Researcher: The target is a phosphotyrosine protein phosphatase from Gammaproteobacteria, with this sequence: MRNIIFICSRNQWRSPTGESVWRNHTDLNVRSAGTSPKAKRTVNHKDIIWADVIFVMEEKHKNRLKAQFGKLLEYKDIQVLDIPDEYKYMDDELVKIMQHSVSDYLKL

The starting design is a 78-residue helical minibinder: SLEQYLRRIARRGLFMSDERIVRNMERIVRKAGKKGGKRILRILQKILAEYREQGEEENAKMIRVLKIQIDTAKRVLD

Where on the target does it sit?

Modeller: The site runs from strand residue V80 through a loop containing L81, D82, I83, P84, E86, Y87 and D91 to a helix bearing E93, K96, I97, H100 and S101. In what follows, residues numbered 80 or higher are the target's, and lower numbers are the binder's. All structures and outcomes here are computed, and none rests on a binding measurement.

Researcher: The first design is R8→K + R12→N, both in the binder's first helix. R8 only grazes target V80, while R12 hydrogen-bonds to the backbone of L81 and D82 and rests against I97. What happens?

Modeller: Predicted affinity increases greatly, and this becomes the baseline. K8 hydrogen-bonds to the V80 backbone and lies against D82, forming a salt bridge. N12 keeps the backbone bonds to L81 and D82. Binder F15 now reaches I97, and M16 meets P84 and I97. The shorter asparagine may let these hydrophobic neighbours settle in, though this design cannot separate the two mutations.

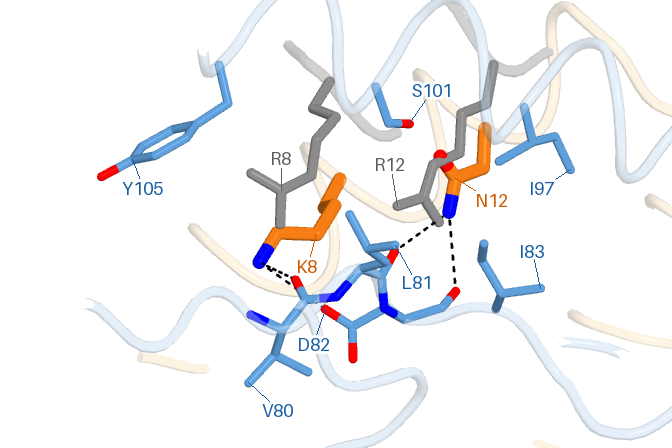
R8→K + R12→N near target V80, L81, D82 and I97, with old side chains gray, new ones orange and target residues blue. Each close-up shows one of several predicted models, with close polar atoms joined by dashes; only those that persist from model to model count as bonds in the text.

Researcher: What about K8→V, at the lysine that engages the V80 backbone and D82?

Modeller: Predicted affinity decreases, so K8 stays. Valine only brushes L81 and D82, and binder R20 loses its salt bridge to D91. A short nonpolar side chain probably lacks the reach and the hydrogen-bond donor that this spot calls for.

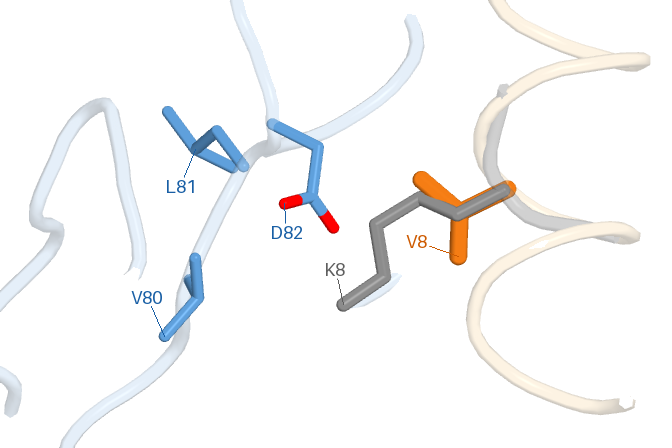
K8→V beside target V80, L81 and D82.

Researcher: M16, in the loop after the first helix, lies against target P84 and I97. How does M16→Y fare?

Modeller: There is a large decrease in predicted affinity, and methionine is kept. The binder cannot be placed reliably, so there are no new contacts to interpret. One possibility is that a rigid ring is too bulky for the space.

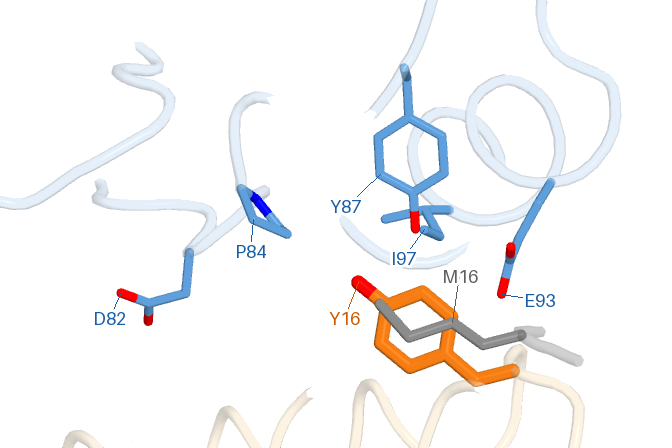
M16→Y with target P84, Y87, E93 and I97.

Researcher: Next is Y5→F + F15→L, in the first helix. Y5 leans on target D82, and F15 covers K96, I97 and H100.

Modeller: Predicted affinity decreases sharply, and neither mutation is adopted. F5 still leans on D82, while L15 touches I97 and H100 but not K96. Losing the broad ring against the target helix is a plausible cause, but the missing hydroxyl at position 5 could also contribute.

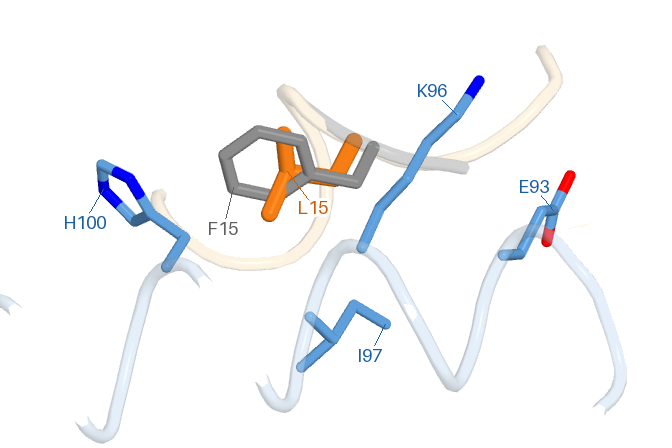
F15→L facing target E93, K96, I97 and H100.

Researcher: And M16→L, replacing the methionine over P84 and I97?

Modeller: That greatly decreases predicted affinity, so the baseline stands. Leucine sits against Y87 and E93 instead, and the hydrogen bonds from binder N12 to the L81 backbone and from R20 to the E86 backbone disappear. Being hydrophobic is apparently not enough. A branched side chain may fit poorly where flexible methionine fits, displacing its neighbours.

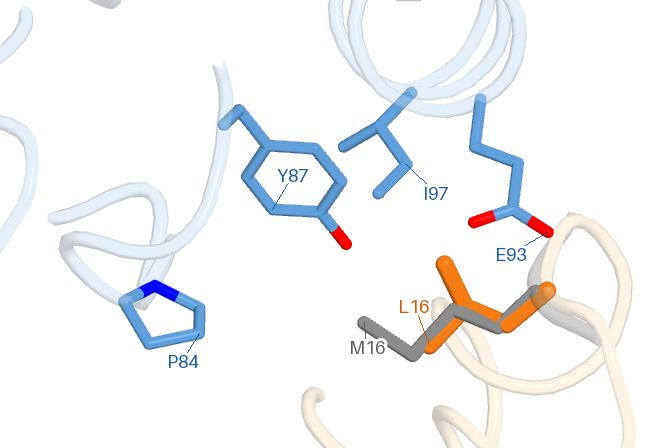
M16→L among target P84, Y87, E93 and I97.

Researcher: In the second helix, R27 makes only glancing contact with target P84. What does R27→L do?

Modeller: It decreases predicted affinity, and R27 is retained. Leucine just skims E86. These faint contacts do not explain the result, although a positive charge may be useful near the acidic target loop.

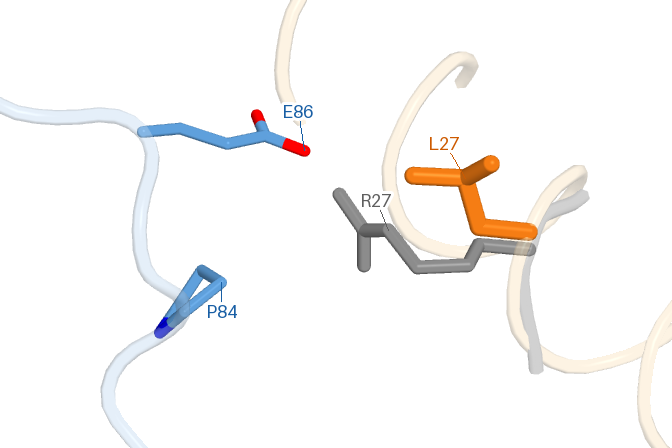
R27→L near target P84 and E86.

Researcher: Consider I9→G + F15→Y. In the first helix, I9 hardly reaches target D82, while F15 lies across K96, I97 and H100.

Modeller: Predicted affinity decreases by a wide margin, and both are set aside. G9 has no lasting target contact, and Y15 keeps the partners of phenylalanine. Elsewhere, M16 leaves P84 and R20 loses its bridge to D91. Glycine may destabilize the helix, or the added hydroxyl may be hard to accommodate, and the pair leaves this unresolved.

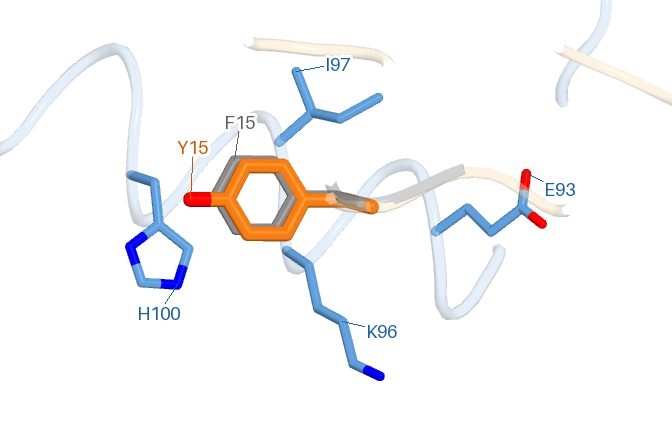
F15→Y alongside target E93, K96, I97 and H100.

Researcher: What follows from M16→E, at the loop position that contacts P84 and I97?

Modeller: A decrease in predicted affinity, though a smaller one than with tyrosine or leucine, and M16 stays. Glutamate hydrogen-bonds to Y87 and still touches I97, but not P84. Binder N12 gains contact with I97 and loses its bond to L81. An unbranched chain may fit tolerably, while its charge suits the nonpolar patch less well.

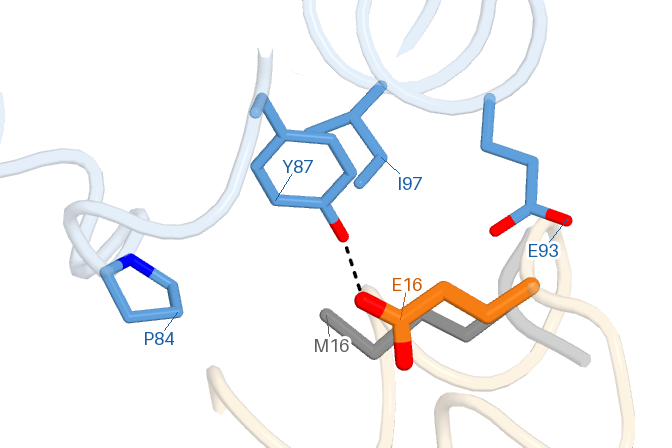
M16→E with target P84, Y87, E93 and I97.

Researcher: How about M16→S, at that same contact with P84 and I97?

Modeller: Predicted affinity decreases here too, leaving the baseline as it is. Serine makes only faint contact with Y87, E93 and I97. N12 picks up I97, but R20 loses its bond to the E86 backbone. Serine probably leaves the space underfilled, which seems to cost less than filling it with an ill-fitting shape.

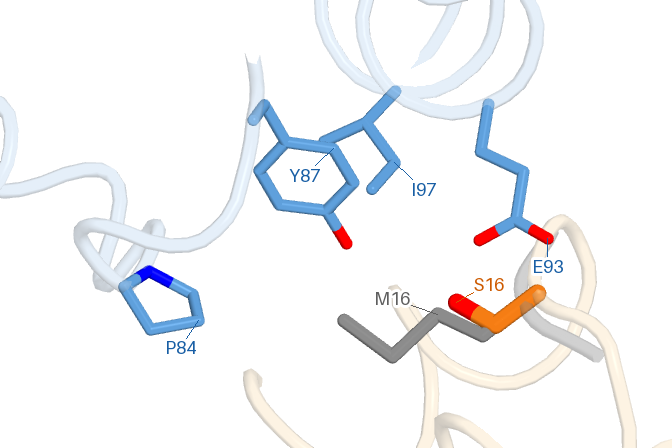
M16→S amid target P84, Y87, E93 and I97.

Researcher: Its loop neighbour S17 hydrogen-bonds to target E93 through its own backbone. What is the result of S17→V?

Modeller: Predicted affinity is essentially unchanged, and the baseline keeps serine. Valine makes the same backbone bond, which probably explains the tolerance. R20 loses its links to the E86 backbone and D91, so not every lost contact in a model carries a visible cost.

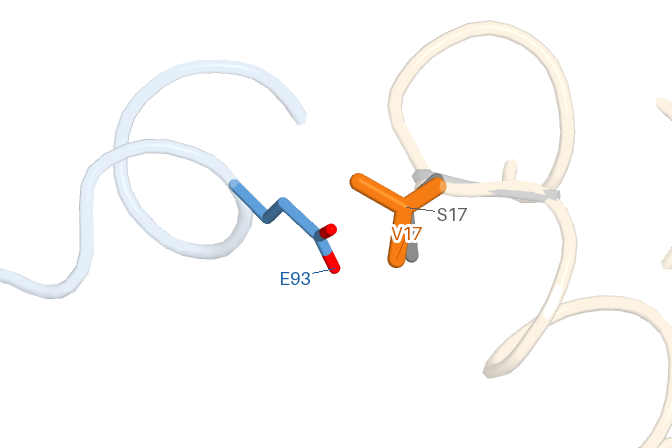
S17→V next to target E93.

Researcher: Then take S17→E + Q45→E. S17 has that backbone bond to E93, and Q45, in the third helix, has no persistent contact with the target.

Modeller: Together they decrease predicted affinity and are not carried forward. E17 keeps the backbone bond but brings a negative charge close to E93, while E45 stays out of contact. M16 shifts from P84 and I97 to E93, R20 loses its E86 backbone bond, and N12 gains I97. Repulsion at position 17 is a likely cause, though both mutations add negative charge to a binder facing an acidic site.

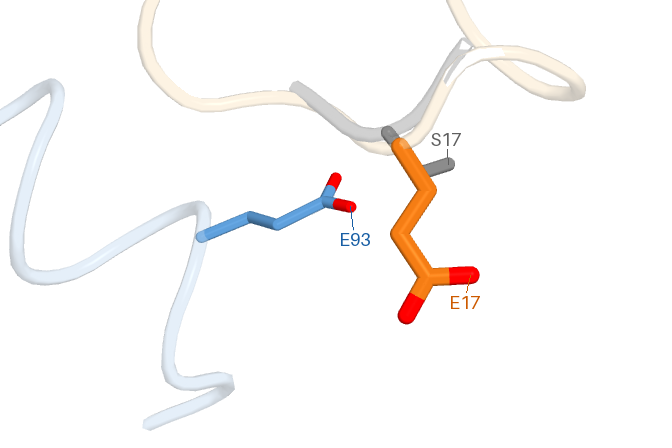
S17→E next to target E93.

Researcher: What about N12→D + R20→L? N12 bonds to the backbone of L81 and D82. R20, in the second helix, bonds to the E86 backbone, rests on Y87 and forms salt bridges with E86, D91 and E93.

Modeller: Predicted affinity decreases steeply, so N12 and R20 remain. The model gives no dependable arrangement of the complex. Aspartate lacks the amide that lets asparagine donate hydrogen bonds, and leucine cannot pair with acids, so either mutation or both could be responsible.

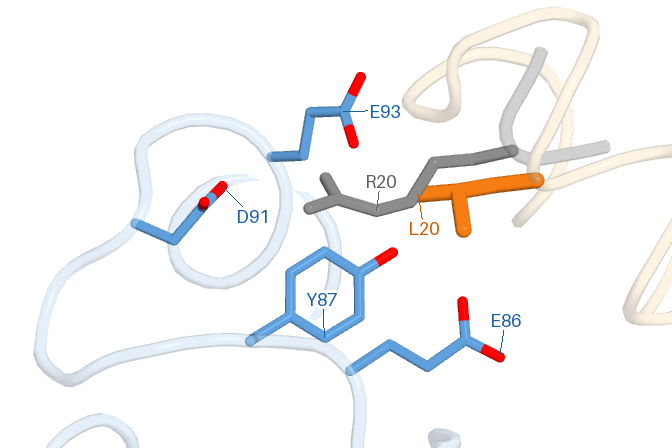
R20→L with target E86, Y87, D91 and E93.

Researcher: Y5 rests against target D82. How does Y5→K turn out?

Modeller: Predicted affinity increases, and K5 joins the baseline. Lysine keeps the contact with D82 and adds a salt bridge. Binder I9 also settles against D82, and N12 against I97. A positive partner probably suits this aspartate better than a neutral ring does.

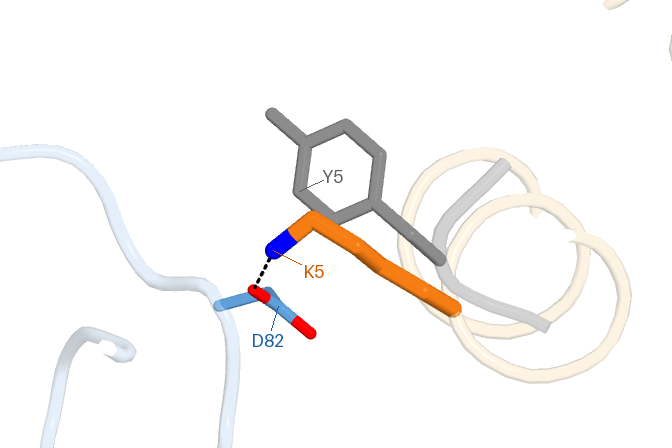
Y5→K beside target D82.

Researcher: R23, in the second helix, forms a salt bridge with target E86. What happens with R23→L?

Modeller: The design shows a decrease in predicted affinity, so R23 is kept. Leucine scarcely meets E86, and R20 loses its own salt bridge to that glutamate. The two arginines may cooperate in holding this part of the target loop.

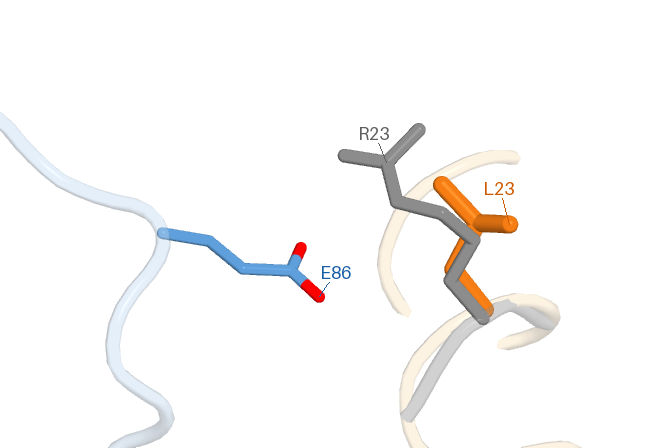
R23→L beside target E86.

Researcher: And R20→E? In the baseline, R20 pairs with E86, D91 and E93, bonds to the E86 backbone, and lies against Y87 and E93.

Modeller: Predicted affinity decreases greatly, and arginine stays. E20 is left against E86, negative beside negative, with the rest of that network gone. Even binder K8 loses its bridge to D82. Reversing the charge most likely turns attraction to the acidic cluster into repulsion.

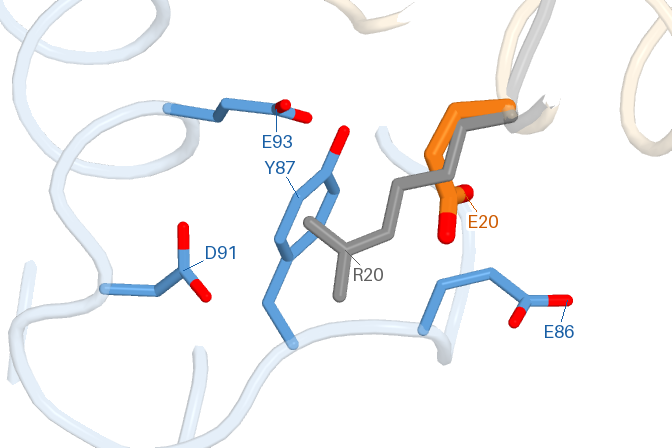
R20→E facing target E86, Y87, D91 and E93.

Researcher: Next is I9→V + F15→I. I9 now sits against D82, and F15 against K96, I97 and H100.

Modeller: The pair brings a large decrease in predicted affinity and is dropped. V9 still meets D82, and I15 touches E93 as well as K96, I97 and H100. However, K8 loses its D82 bridge and N12 leaves I97. Branched isoleucine may be a poor substitute for a flat ring, but a share for valine cannot be excluded.

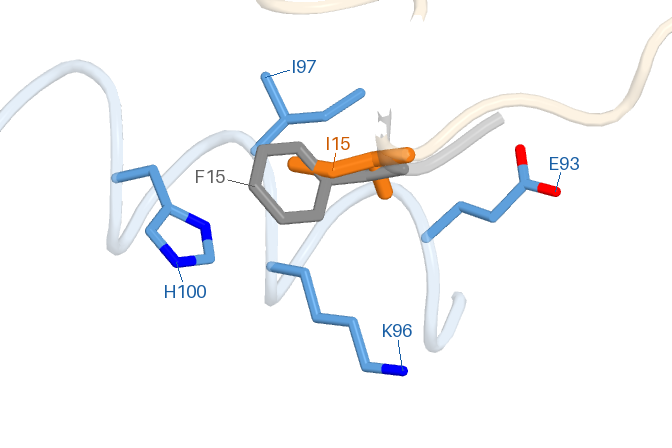
F15→I against target E93, K96, I97 and H100.

Researcher: What does F15→L do alone, replacing the ring over K96, I97 and H100?

Modeller: Predicted affinity decreases sharply, so F15 remains. Leucine reaches the same target residues, although N12 loses contact with I97. Here the effect belongs to position 15. The likely explanation is that a broad aromatic face fits this helix surface more closely than leucine can, even with the same partners.

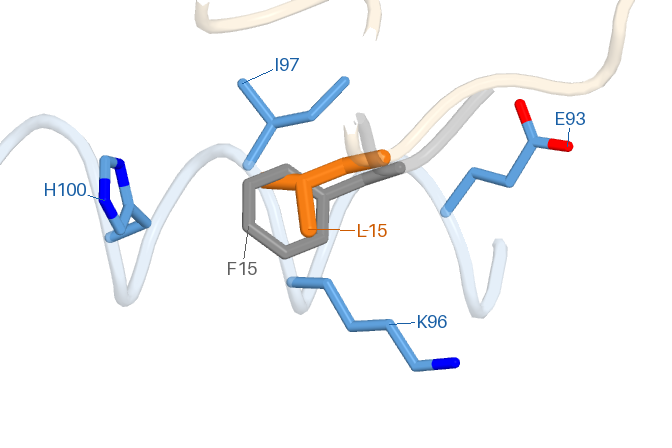
F15→L with target E93, K96, I97 and H100.

Researcher: Consider F15→S + V76→E. F15 has those same contacts, and binder V76, in the fourth helix, makes no regular contact with the target.

Modeller: Again predicted affinity decreases greatly, and the baseline holds. S15 retains only I97, and E76 does not engage the target. Binder R11 gains contact with H100 and a salt bridge to D104, without making up the loss. Removing the ring is the probable cause, given the leucine result, though E76 could affect the binder's fold.

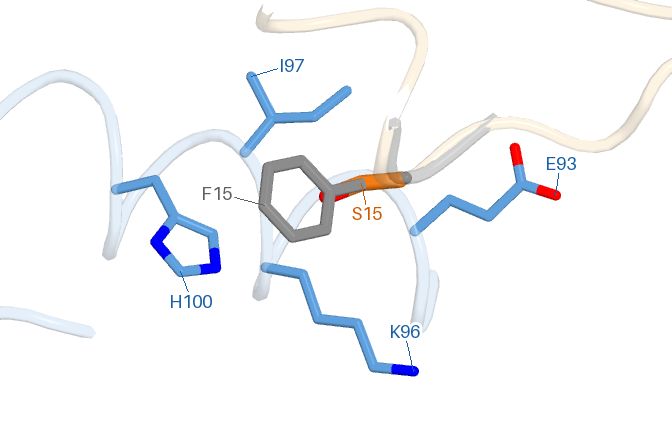
F15→S near target E93, K96, I97 and H100.

Researcher: K8 bonds to the V80 backbone, lies along L81 and D82, and forms a salt bridge with D82. How does K8→R fare?

Modeller: Predicted affinity increases, making this the baseline. Arginine keeps the backbone bond and the salt bridge and rests against V80 and L81. K5 fits less closely against D82 but still pairs with its charge. The broad guanidinium group may span the backbone and the acid more easily. Since R8 only grazes V80 in the starting design, its value seems to depend on the residues around it.

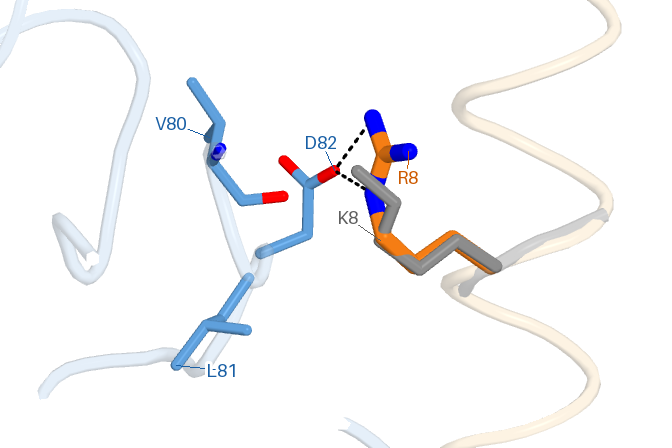
K8→R beside target V80, L81 and D82.

Researcher: Which design is best overall?

Modeller: This last baseline, with the sequence: SLEQKLRRIARNGLFMSDERIVRNMERIVRKAGKKGGKRILRILQKILAEYREQGEEENAKMIRVLKIQIDTAKRVLD

It differs from the start by Y5→K + R12→N, since position 8 is arginine again. Its predicted affinity is far higher than that of the start, and its interface is modelled with confidence.

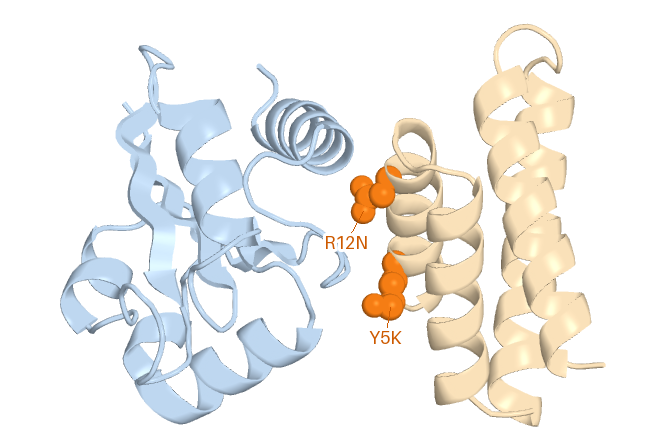
The whole final complex, with the target pale blue, the binder pale orange and the side chains of Y5→K + R12→N as orange spheres.

Researcher: So what does this target want from a binder?

Modeller: The predictions favor long, positive side chains along its acidic surface. Binder K5 and R8 pair with D82, R20 engages E86, D91 and E93, and R23 and R27 add salt bridges to E86. They also favor hydrogen-bond donors for the exposed target backbone, with R8 at V80 and a compact asparagine at position 12 for L81 and D82.

Between the charged groups, shape appears to matter. The preferred residues are phenylalanine at 15, across K96, I97 and H100, and flexible methionine at 16, over P84 and I97. Position 17 contacts E93 through its backbone and accepts serine or valine.

The predictions argue against swapping the arginines of the second helix for leucine, putting a short nonpolar residue at 8, or placing acids near the target's acidic cluster. They also disfavor giving up the ring at 15, or replacing M16 with a bulky, branched, small or acidic side chain.